Client: A lone aspartate is the only charged residue in this site on the bacterial 2-oxoglutarate ferredoxin oxidoreductase subunit delta.

The target sequence is: MPKAVVLEKYCKSCRLCVDICPQKIMDISTRSNEKGYFVAACIDQEKCTGCTLCATVCPDVAIEVYK

The starting nanobody is: QVQLVESGGGLVQPGGSLRLSCAASGFTFEPLVMAWFRQAPGKEREGVSWLEIRNGITTYVDSVKDRFTISRHNANNTVYLQMNMLKPEDTAIYYCAAVAYSEYYYYGRLYFYWGQGTQVTVSS

The two are predicted to dock like this:
């Protein structure tokens, strides 16, 4: 089952993963990390196709995609 | 400096085909992703197709799957969208987009670049 996981400590809220996702299932959450950034998250894992685009565009290498 | 220029739009009958082109120039670093988005009247702009430049992997939204094909000509950094079996609901302004590093960011910030768009109208 495909899954996209954001490593919260690395995320800087850039929104590139949100803008790129074909399923529109990435969004900025209300959780903040220790650096004060609101971290991105997948809001509907059942719709994830494992395409890896979010990981590709993340400048902070904060996203792991499992197929 | 960075320019994305779309071409190939127009008026076509339902069931017809069009091929859009996106000429990319001015990038210091090769884009990570090039993509097509579209915006129909009264709707939000939505992604249509994505091409990961280094690995060649393509992704499509379900509504265009098996009808649209994104491709790239390696020699001239041109990206295409072949649109077959066009439907009235495909009517929109189509935008080329790219995700790439800016030449002016010292800490490697990625940026979303947009073309000006080309109109596709599918009508009898």
């Amino acid at each position: 089952m495909p899954k996209a996981v954001v490593l919260e400590k690395y995320c800087k809220s850039c929104r590139l993963c949100v803008d790129i996702c074909p399923q529109k299932i990435m969004d900025i959450s209300t959780r903040s990390n220790e650096k004060g950034y609101f971290v991105a998250a997948c809001i509907d894992q059942e719709k994830c196709t494992g395409c890896t685009l979010c990981a590709t565009v993340c400048p902070d290498v904060a996203i792991e995609v499992y197929k | 400096q960075v320019q994305l220029v779309e071409s190939g739009g127009g008026l076509v009958q339902p069931g017809g085909s069009l091929r859009l082109s996106c000429a990319a120039s001015g990038f210091t670093f090769e884009p990570l992703v090039m993509a097509w988005f579209r915006q129909a009247p009264g709707k939000e702009r939505e992604g249509v197709s994505w091409l990961e430049i280094r690995n060649g992997i393509t992704t499509y939204v379900d509504s265009v799957k098996d009808r649209f094909t994104i491709s790239r000509h390696n020699a001239n950094n041109t990206v295409y969208l072949q649109m077959n079996m066009l439907k009235p609901e495909d009517t929109a302004i189509y935008y080329c987009a790219a995700v790439a590093y800016s030449e002016y960011y010292y800490y490697g910030r990625l940026y979303f670049y947009w073309g000006q768009g080309t109109q596709v109208t599918v009508s009898s």

How do they meet?

Consultant: All the structures and binding effects here come from computation rather than measurement. Numbering runs sequentially along each chain, without an antibody scheme.

In the binder's CDR1 loop, L32 rests on target T56, and V33 on target L53. In CDR2, W50 covers target I20, P22 and L53 and hydrogen-bonds to the I20 backbone. Binder E52 touches target L53 and hydrogen-bonds to T56, while binder T59 meets target P22 and L53. From CDR3, V99 reaches target V57, L110 reaches target L16, V57 and P59, and F112 lies against target L16, I20 and that aspartate, D19.

Client: How would L32F/G108D/F112Y change the interaction? Besides those contacts of binder L32 and F112, G108 grazes target P59.

Consultant: It is predicted to weaken it, and no reliable pose emerges. Added bulk at binder position 32 or 112 may be responsible, but the mutations aren't separated.

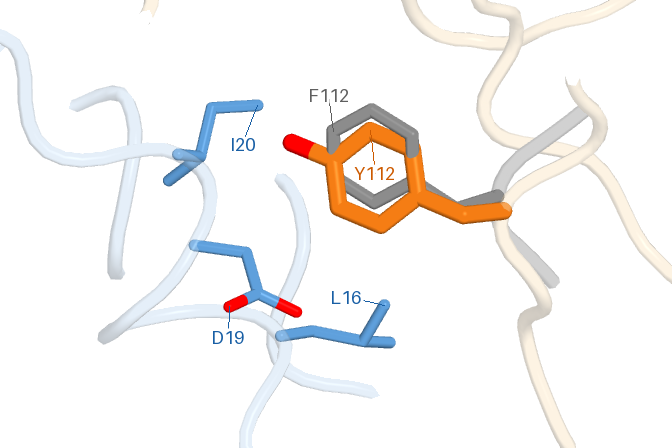
Binder F112Y beside target L16, D19 and I20, with the old side chain gray, the new one orange and target residues blue. Dashes in these pictures mark polar contacts in a single prediction; only those that persist from model to model count as bonds in the text.

Client: What is the expected outcome of G108D/F112L, again from the start, at the positions facing target P59 and the L16, D19, I20 patch?

Consultant: Binding is likely improved, making this the best design so far. Binder D108 still only grazes target P59, and L112 keeps just target D19. A smaller side chain may fit this helix more easily, though either mutation could be responsible.

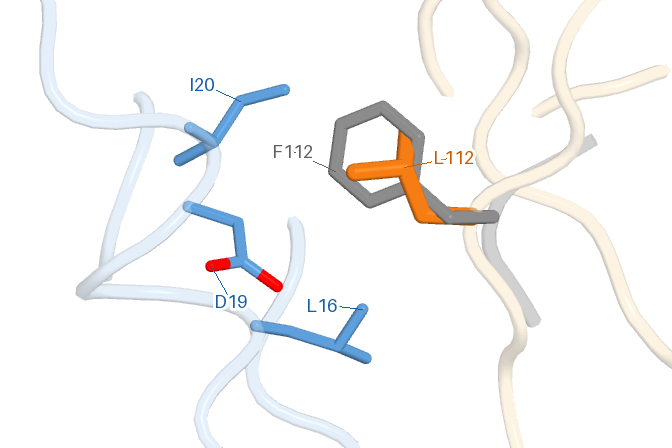
Binder F112L beside target L16, D19 and I20.

Client: On that design, binder L110 touches target V57 and P59. Is L110A a gain, loss or wash?

Consultant: A predicted gain, and it carries forward. Binder A110 keeps target P59, while binder V33 picks up target V57. Trimming the leucine may let the neighboring surface settle closer.

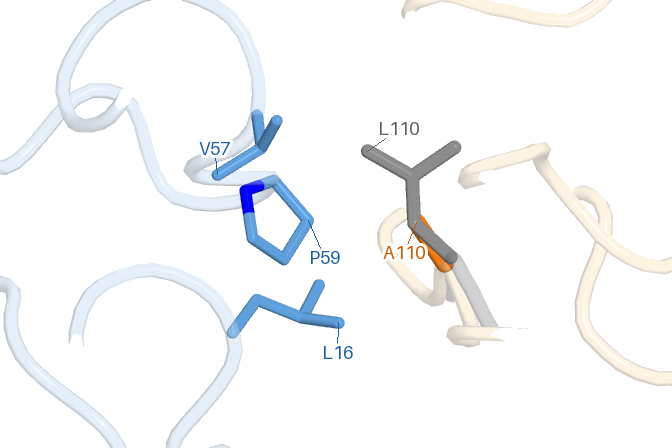
Binder L110A beside target L16, V57 and P59.

Client: Binder V33 now sits on target L53 and V57, and binder L112 on target D19. What would V33T/L112V do?

Consultant: It would greatly weaken predicted binding, with no dependable pose. Threonine puts a hydroxyl against hydrocarbon side chains, which is plausibly costly, but shortening binder L112 could matter too.

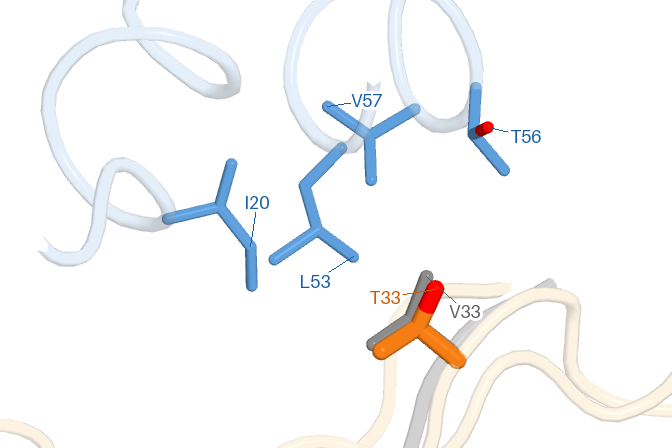
Binder V33T, laid onto the earlier pose, with target I20, L53, T56 and V57.

Client: What should I expect from V33F/V99F/A110F? Binder V33 meets target L53 and V57, V99 meets target V57, and A110 meets target P59.

Consultant: Binding is predicted to be severely impaired. The mutant has no trustworthy placement, so crowding is an inference: these rings need far more room than valine or alanine.

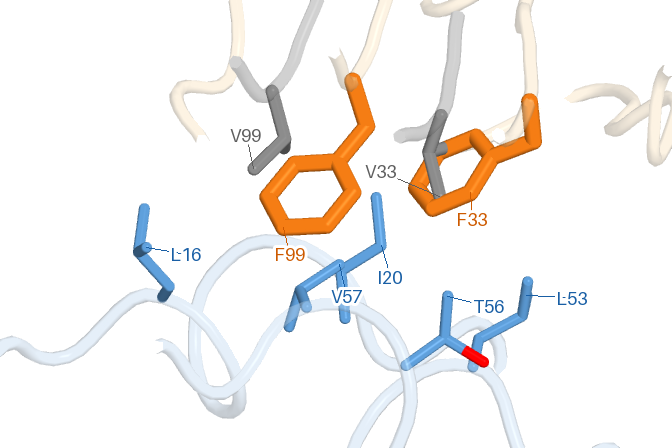
Binder V33F/V99F beside target L16, I20, L53, T56 and V57.

Client: A quick check on E52W/A110S: gain, loss or wash? Binder E52 touches target L53 and bonds to T56, and binder A110 touches target P59.

Consultant: A large predicted loss, with the pose unresolved. Tryptophan is bulky and cannot accept a hydrogen bond as glutamate does, while serine makes a nonpolar contact more polar. Either could hurt.

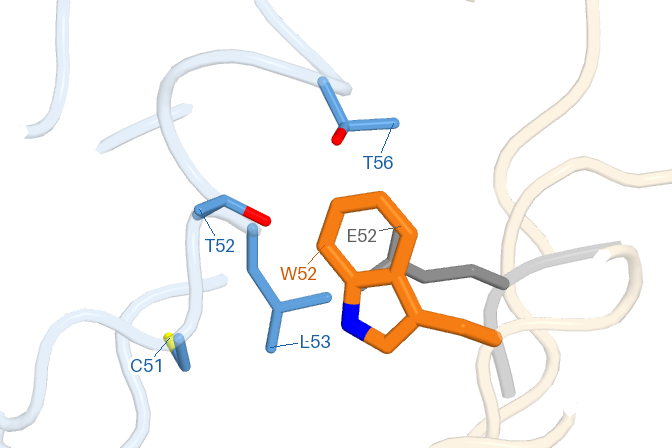
Binder E52W beside target C51, T52, L53 and T56.

Client: How would E52N/I53L change things? It replaces the same glutamate, along with binder I53, which has no lasting target contact.

Consultant: It would strengthen the modelled interaction, giving the best design so far. Binder N52 hydrogen-bonds to target T52 and T56 and lies against target L53 and T56. The binder's own L53 makes no stable contact. Binder V33 gains target I20 and binder R54 gains target T56, while binder T59 leaves target L53. An amide can both donate and accept hydrogen bonds, which probably suits the threonines.

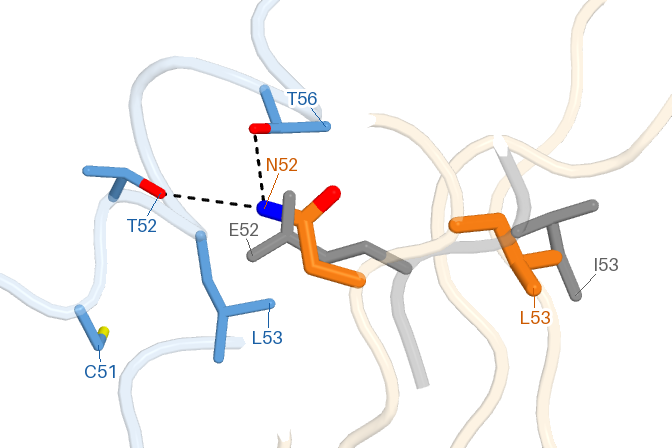
Binder E52N/I53L with target C51, T52, L53 and T56.

Client: What is expected of N52E alone, restoring glutamate where asparagine bonds to those threonines?

Consultant: Binding is likely impaired relative to the best design so far. Glutamate keeps the bond to target T56 but lacks the one to T52, and the contact changes at binder V33, R54 and T59 reverse. This supports crediting asparagine for the earlier gain.

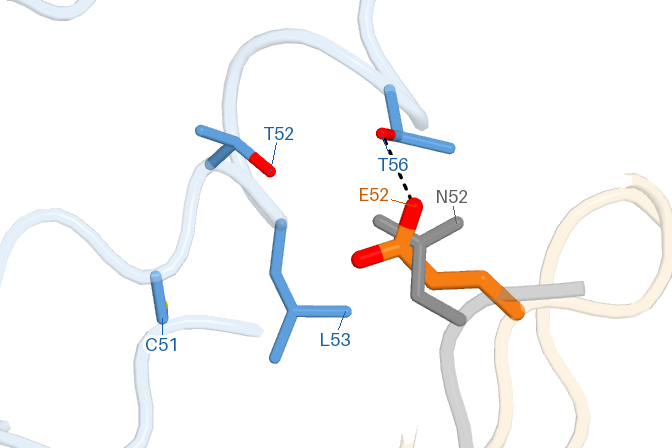
Binder N52E beside target C51, T52, L53 and T56.

Client: And N52G, removing the side chain that meets target T52, L53 and T56: gain, loss or wash?

Consultant: A computed loss. Glycine merely brushes target L53, and the hydrogen bonds disappear. Target T56 gains binder V33 but loses binder R54. Being smaller than glutamate seems insufficient, so the amide itself probably matters.

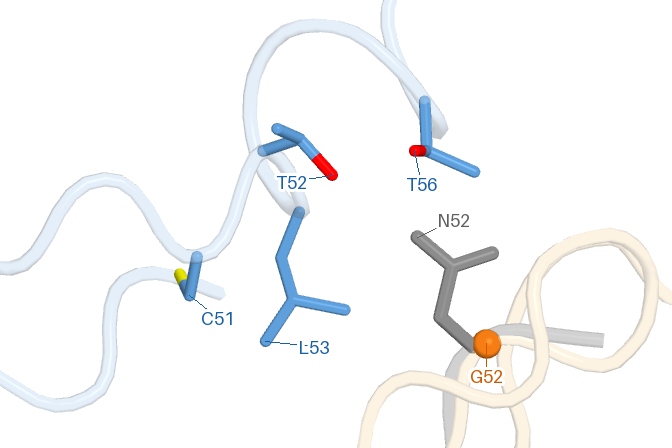
Binder N52G beside target C51, T52, L53 and T56.

Client: How would L32H/T59I/Y111M affect binding? Binder L32 skims target T56 and V57, binder T59 rests on target P22, and binder Y111 skims target L16.

Consultant: It is predicted to weaken it sharply. There is no reliable pose, and those mostly light contacts don't explain so large a drop.

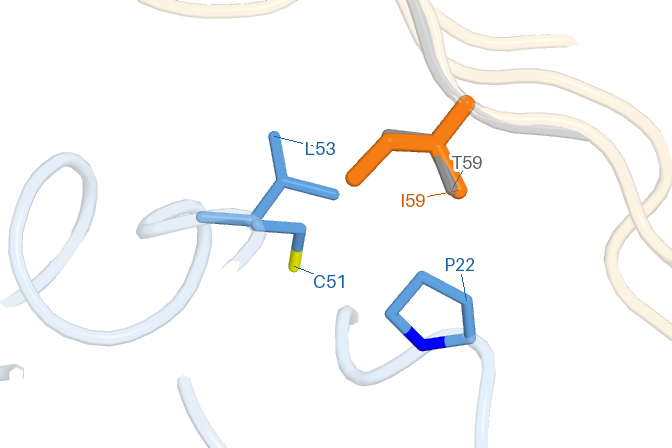
Binder T59I, laid onto the earlier pose, with target P22, C51 and L53.

Client: What is the outlook for V33F/D108R? Binder V33 nestles among target I20, L53 and V57, while D108 hardly reaches target P59.

Consultant: Much poorer binding is expected, and the placement is uncertain. Phenylalanine may overfill the valine's space, although the charge reversal could also contribute.

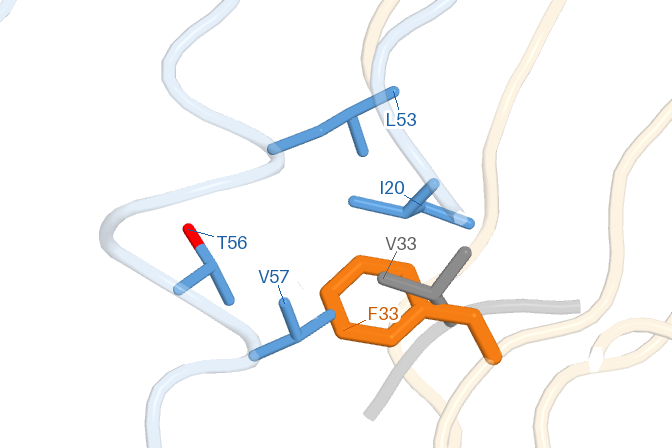
Binder V33F beside target I20, L53, T56 and V57.

Client: Binder L112 leans on target D19. Is L112Y a gain, loss or wash?

Consultant: A large predicted loss, attributable to this mutation alone. No dependable pose shows why, but the space beside the target helix may suit leucine better than a long, rigid aromatic group. That also fits the earlier mutants containing F112Y and F112L.

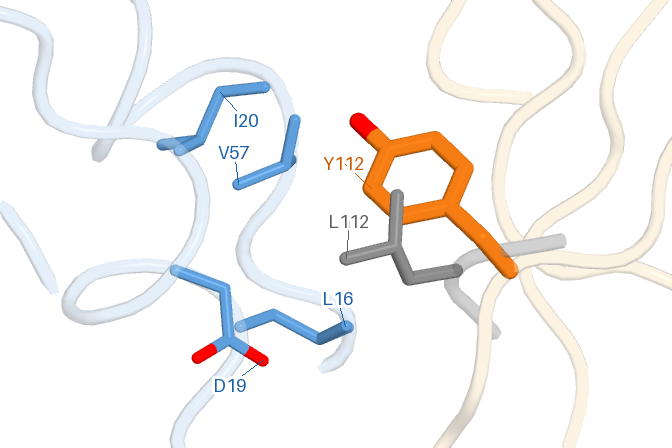
Binder L112Y beside target L16, D19, I20 and V57.

Client: How would L32R/N55F alter the interaction? Binder L32 lightly touches target T56 and V57, and binder N55 hydrogen-bonds to target T52.

Consultant: It would weaken predicted binding greatly, leaving no clear pose. Phenylalanine's side chain cannot make such a bond, and arginine brings charge near a partly nonpolar surface. Either might be the cause.

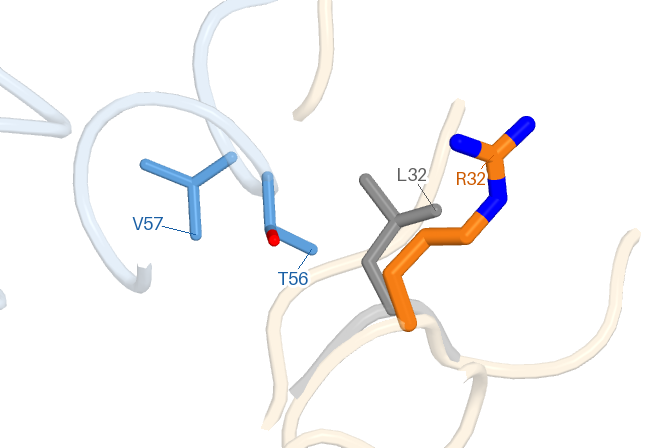
Binder L32R, laid onto the earlier pose, with target T56 and V57.

Client: What is expected for V33F/N52Q? The valine contacts target I20, L53 and V57, and the asparagine bonds to target T52 and T56.

Consultant: Binding is likely far worse, with no convincing arrangement. Glutamine keeps the amide but may carry it too far. However, V33F appears in other badly faring mutants, so glutamine can't be judged separately.

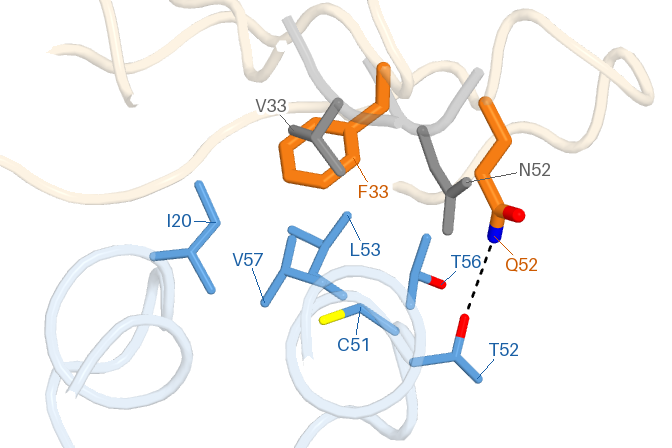
Binder V33F/N52Q beside target I20, C51, T52, L53, T56 and V57.

Client: Gain, loss or wash for N52G/V99I? Binder N52 has those threonine bonds, and V99 lies against target L16 and V57.

Consultant: A heavy predicted loss, without a credible pose. N52G alone costs less, suggesting that isoleucine's extra carbon adds a penalty, at least alongside glycine.

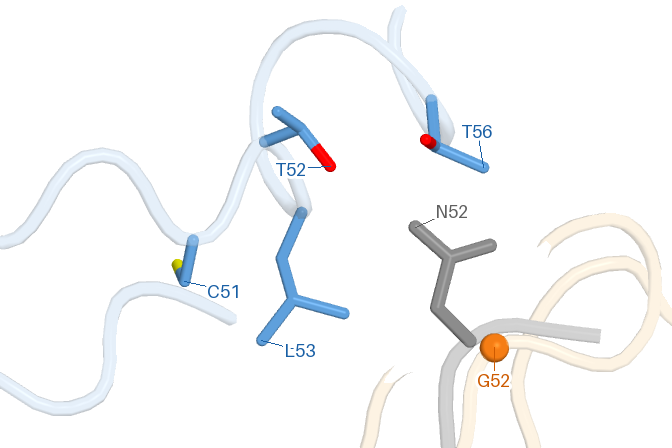
Binder N52G, laid onto the earlier pose, with target C51, T52, L53 and T56.

Client: How would V99L/L112K change binding, given valine's contacts with target L16 and V57, and leucine's with target D19?

Consultant: It would weaken modelled binding substantially, and the pose shifts. Binder L99 keeps only target V57, and K112 finds no stable partner, so no salt bridge to target D19 appears. Binder I57 now meets target C51, Y111 meets target I20, and A110 makes a backbone hydrogen bond with target D19. But binder V33 loses target V57, and W50 loses both its packing and its bond with target I20. The new contacts apparently don't make up for those losses.

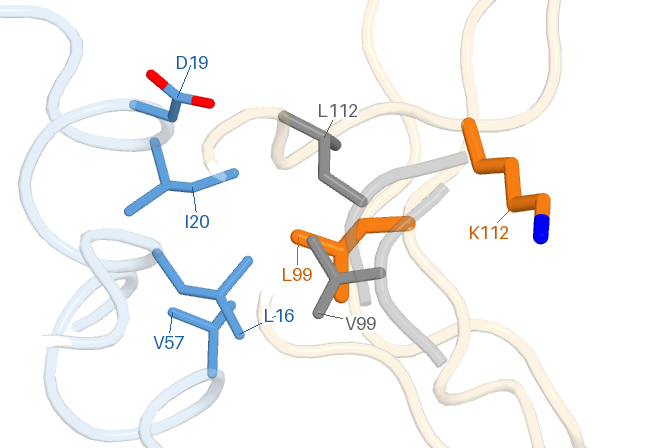
Binder V99L/L112K with target L16, D19, I20 and V57.

Client: What should I expect of L32Y/W50F/V99T? Binder L32 brushes target T56 and V57, W50 spans target I20, P22 and L53, and V99 meets target L16 and V57.

Consultant: Predicted binding is greatly impaired, and no firm pose results. Phenylalanine lacks the ring NH that can bond to the target I20 backbone, and threonine adds polarity to a hydrophobic contact. Both are plausible causes, as is the bulkier tyrosine.

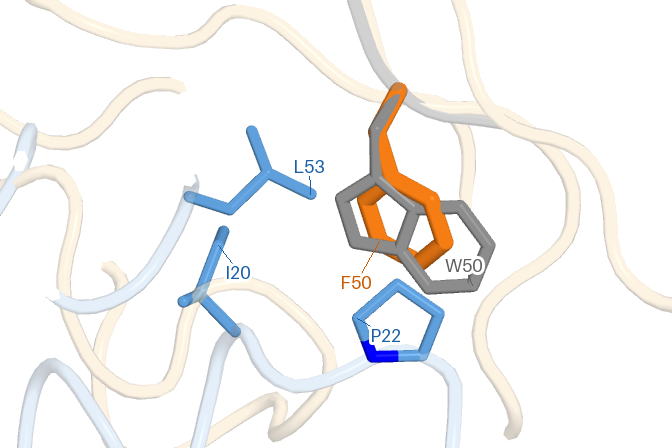
Binder W50F, laid onto the earlier pose, with target I20, P22 and L53.

Client: Is T28P/F29Y/I57S a gain, loss or wash? None of these binder residues touches the target consistently.

Consultant: A predicted gain, and it becomes the best design so far. Binder P28 and Y29 still lack stable contacts, S57 just grazes target C51, and binder V33 adds target T56. The contacts explain little here, though a change in loop shape is possible.

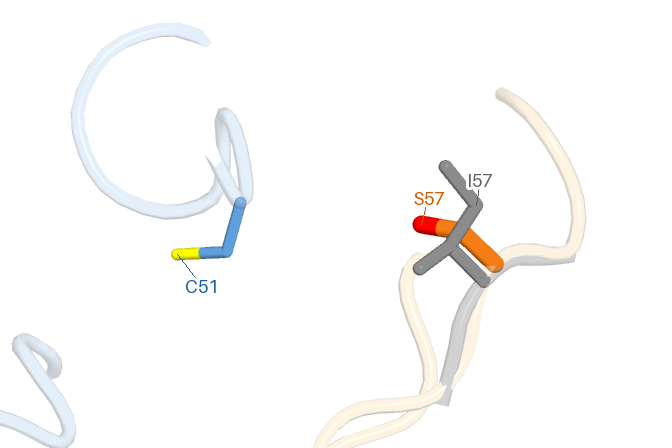
Binder I57S beside target C51.

Client: Which design is best overall?

Consultant: The one carrying T28P/F29Y/E52N/I53L/I57S/G108D/L110A/F112L. Its predicted binding is far better than the start's, with moderate confidence in the modelled interface.

Its sequence is: QVQLVESGGGLVQPGGSLRLSCAASGFPYEPLVMAWFRQAPGKEREGVSWLNLRNGSTTYVDSVKDRFTISRHNANNTVYLQMNMLKPEDTAIYYCAAVAYSEYYYYDRAYLYWGQGTQVTVSS

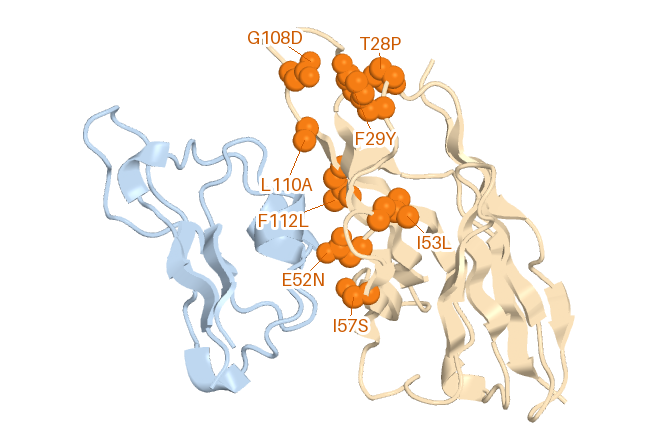
The whole final complex, target pale blue and binder pale orange, with side chains that differ from the start as orange spheres.

Client: So what does this target want from a binder?

Consultant: The predictions favor a compact hydrophobic center with well-placed hydrogen bonds. Binder V33 fits among target I20, L53, T56 and V57, and binder V99 against target L16 and V57. Binder W50 supplies a broad ring over target I20, P22 and L53, plus a bond to the I20 backbone. Support for keeping these comes from their contacts and from combined mutations.

Single mutations give firmer guidance. Binder position 52 favors asparagine over glutamate or glycine, probably because its short amide bonds to target T52 and T56. Position 110 favors alanine over leucine, and 112 favors leucine over tyrosine beside target D19. Around them, binder R54 rests on target T56, and binder T59 on target P22.

The predictions argue against tyrosine at binder 112 and, less directly, against larger or polar side chains at 33 and 99, replacing W50, or counting on a lysine at 112 to pair with the target's lone aspartate.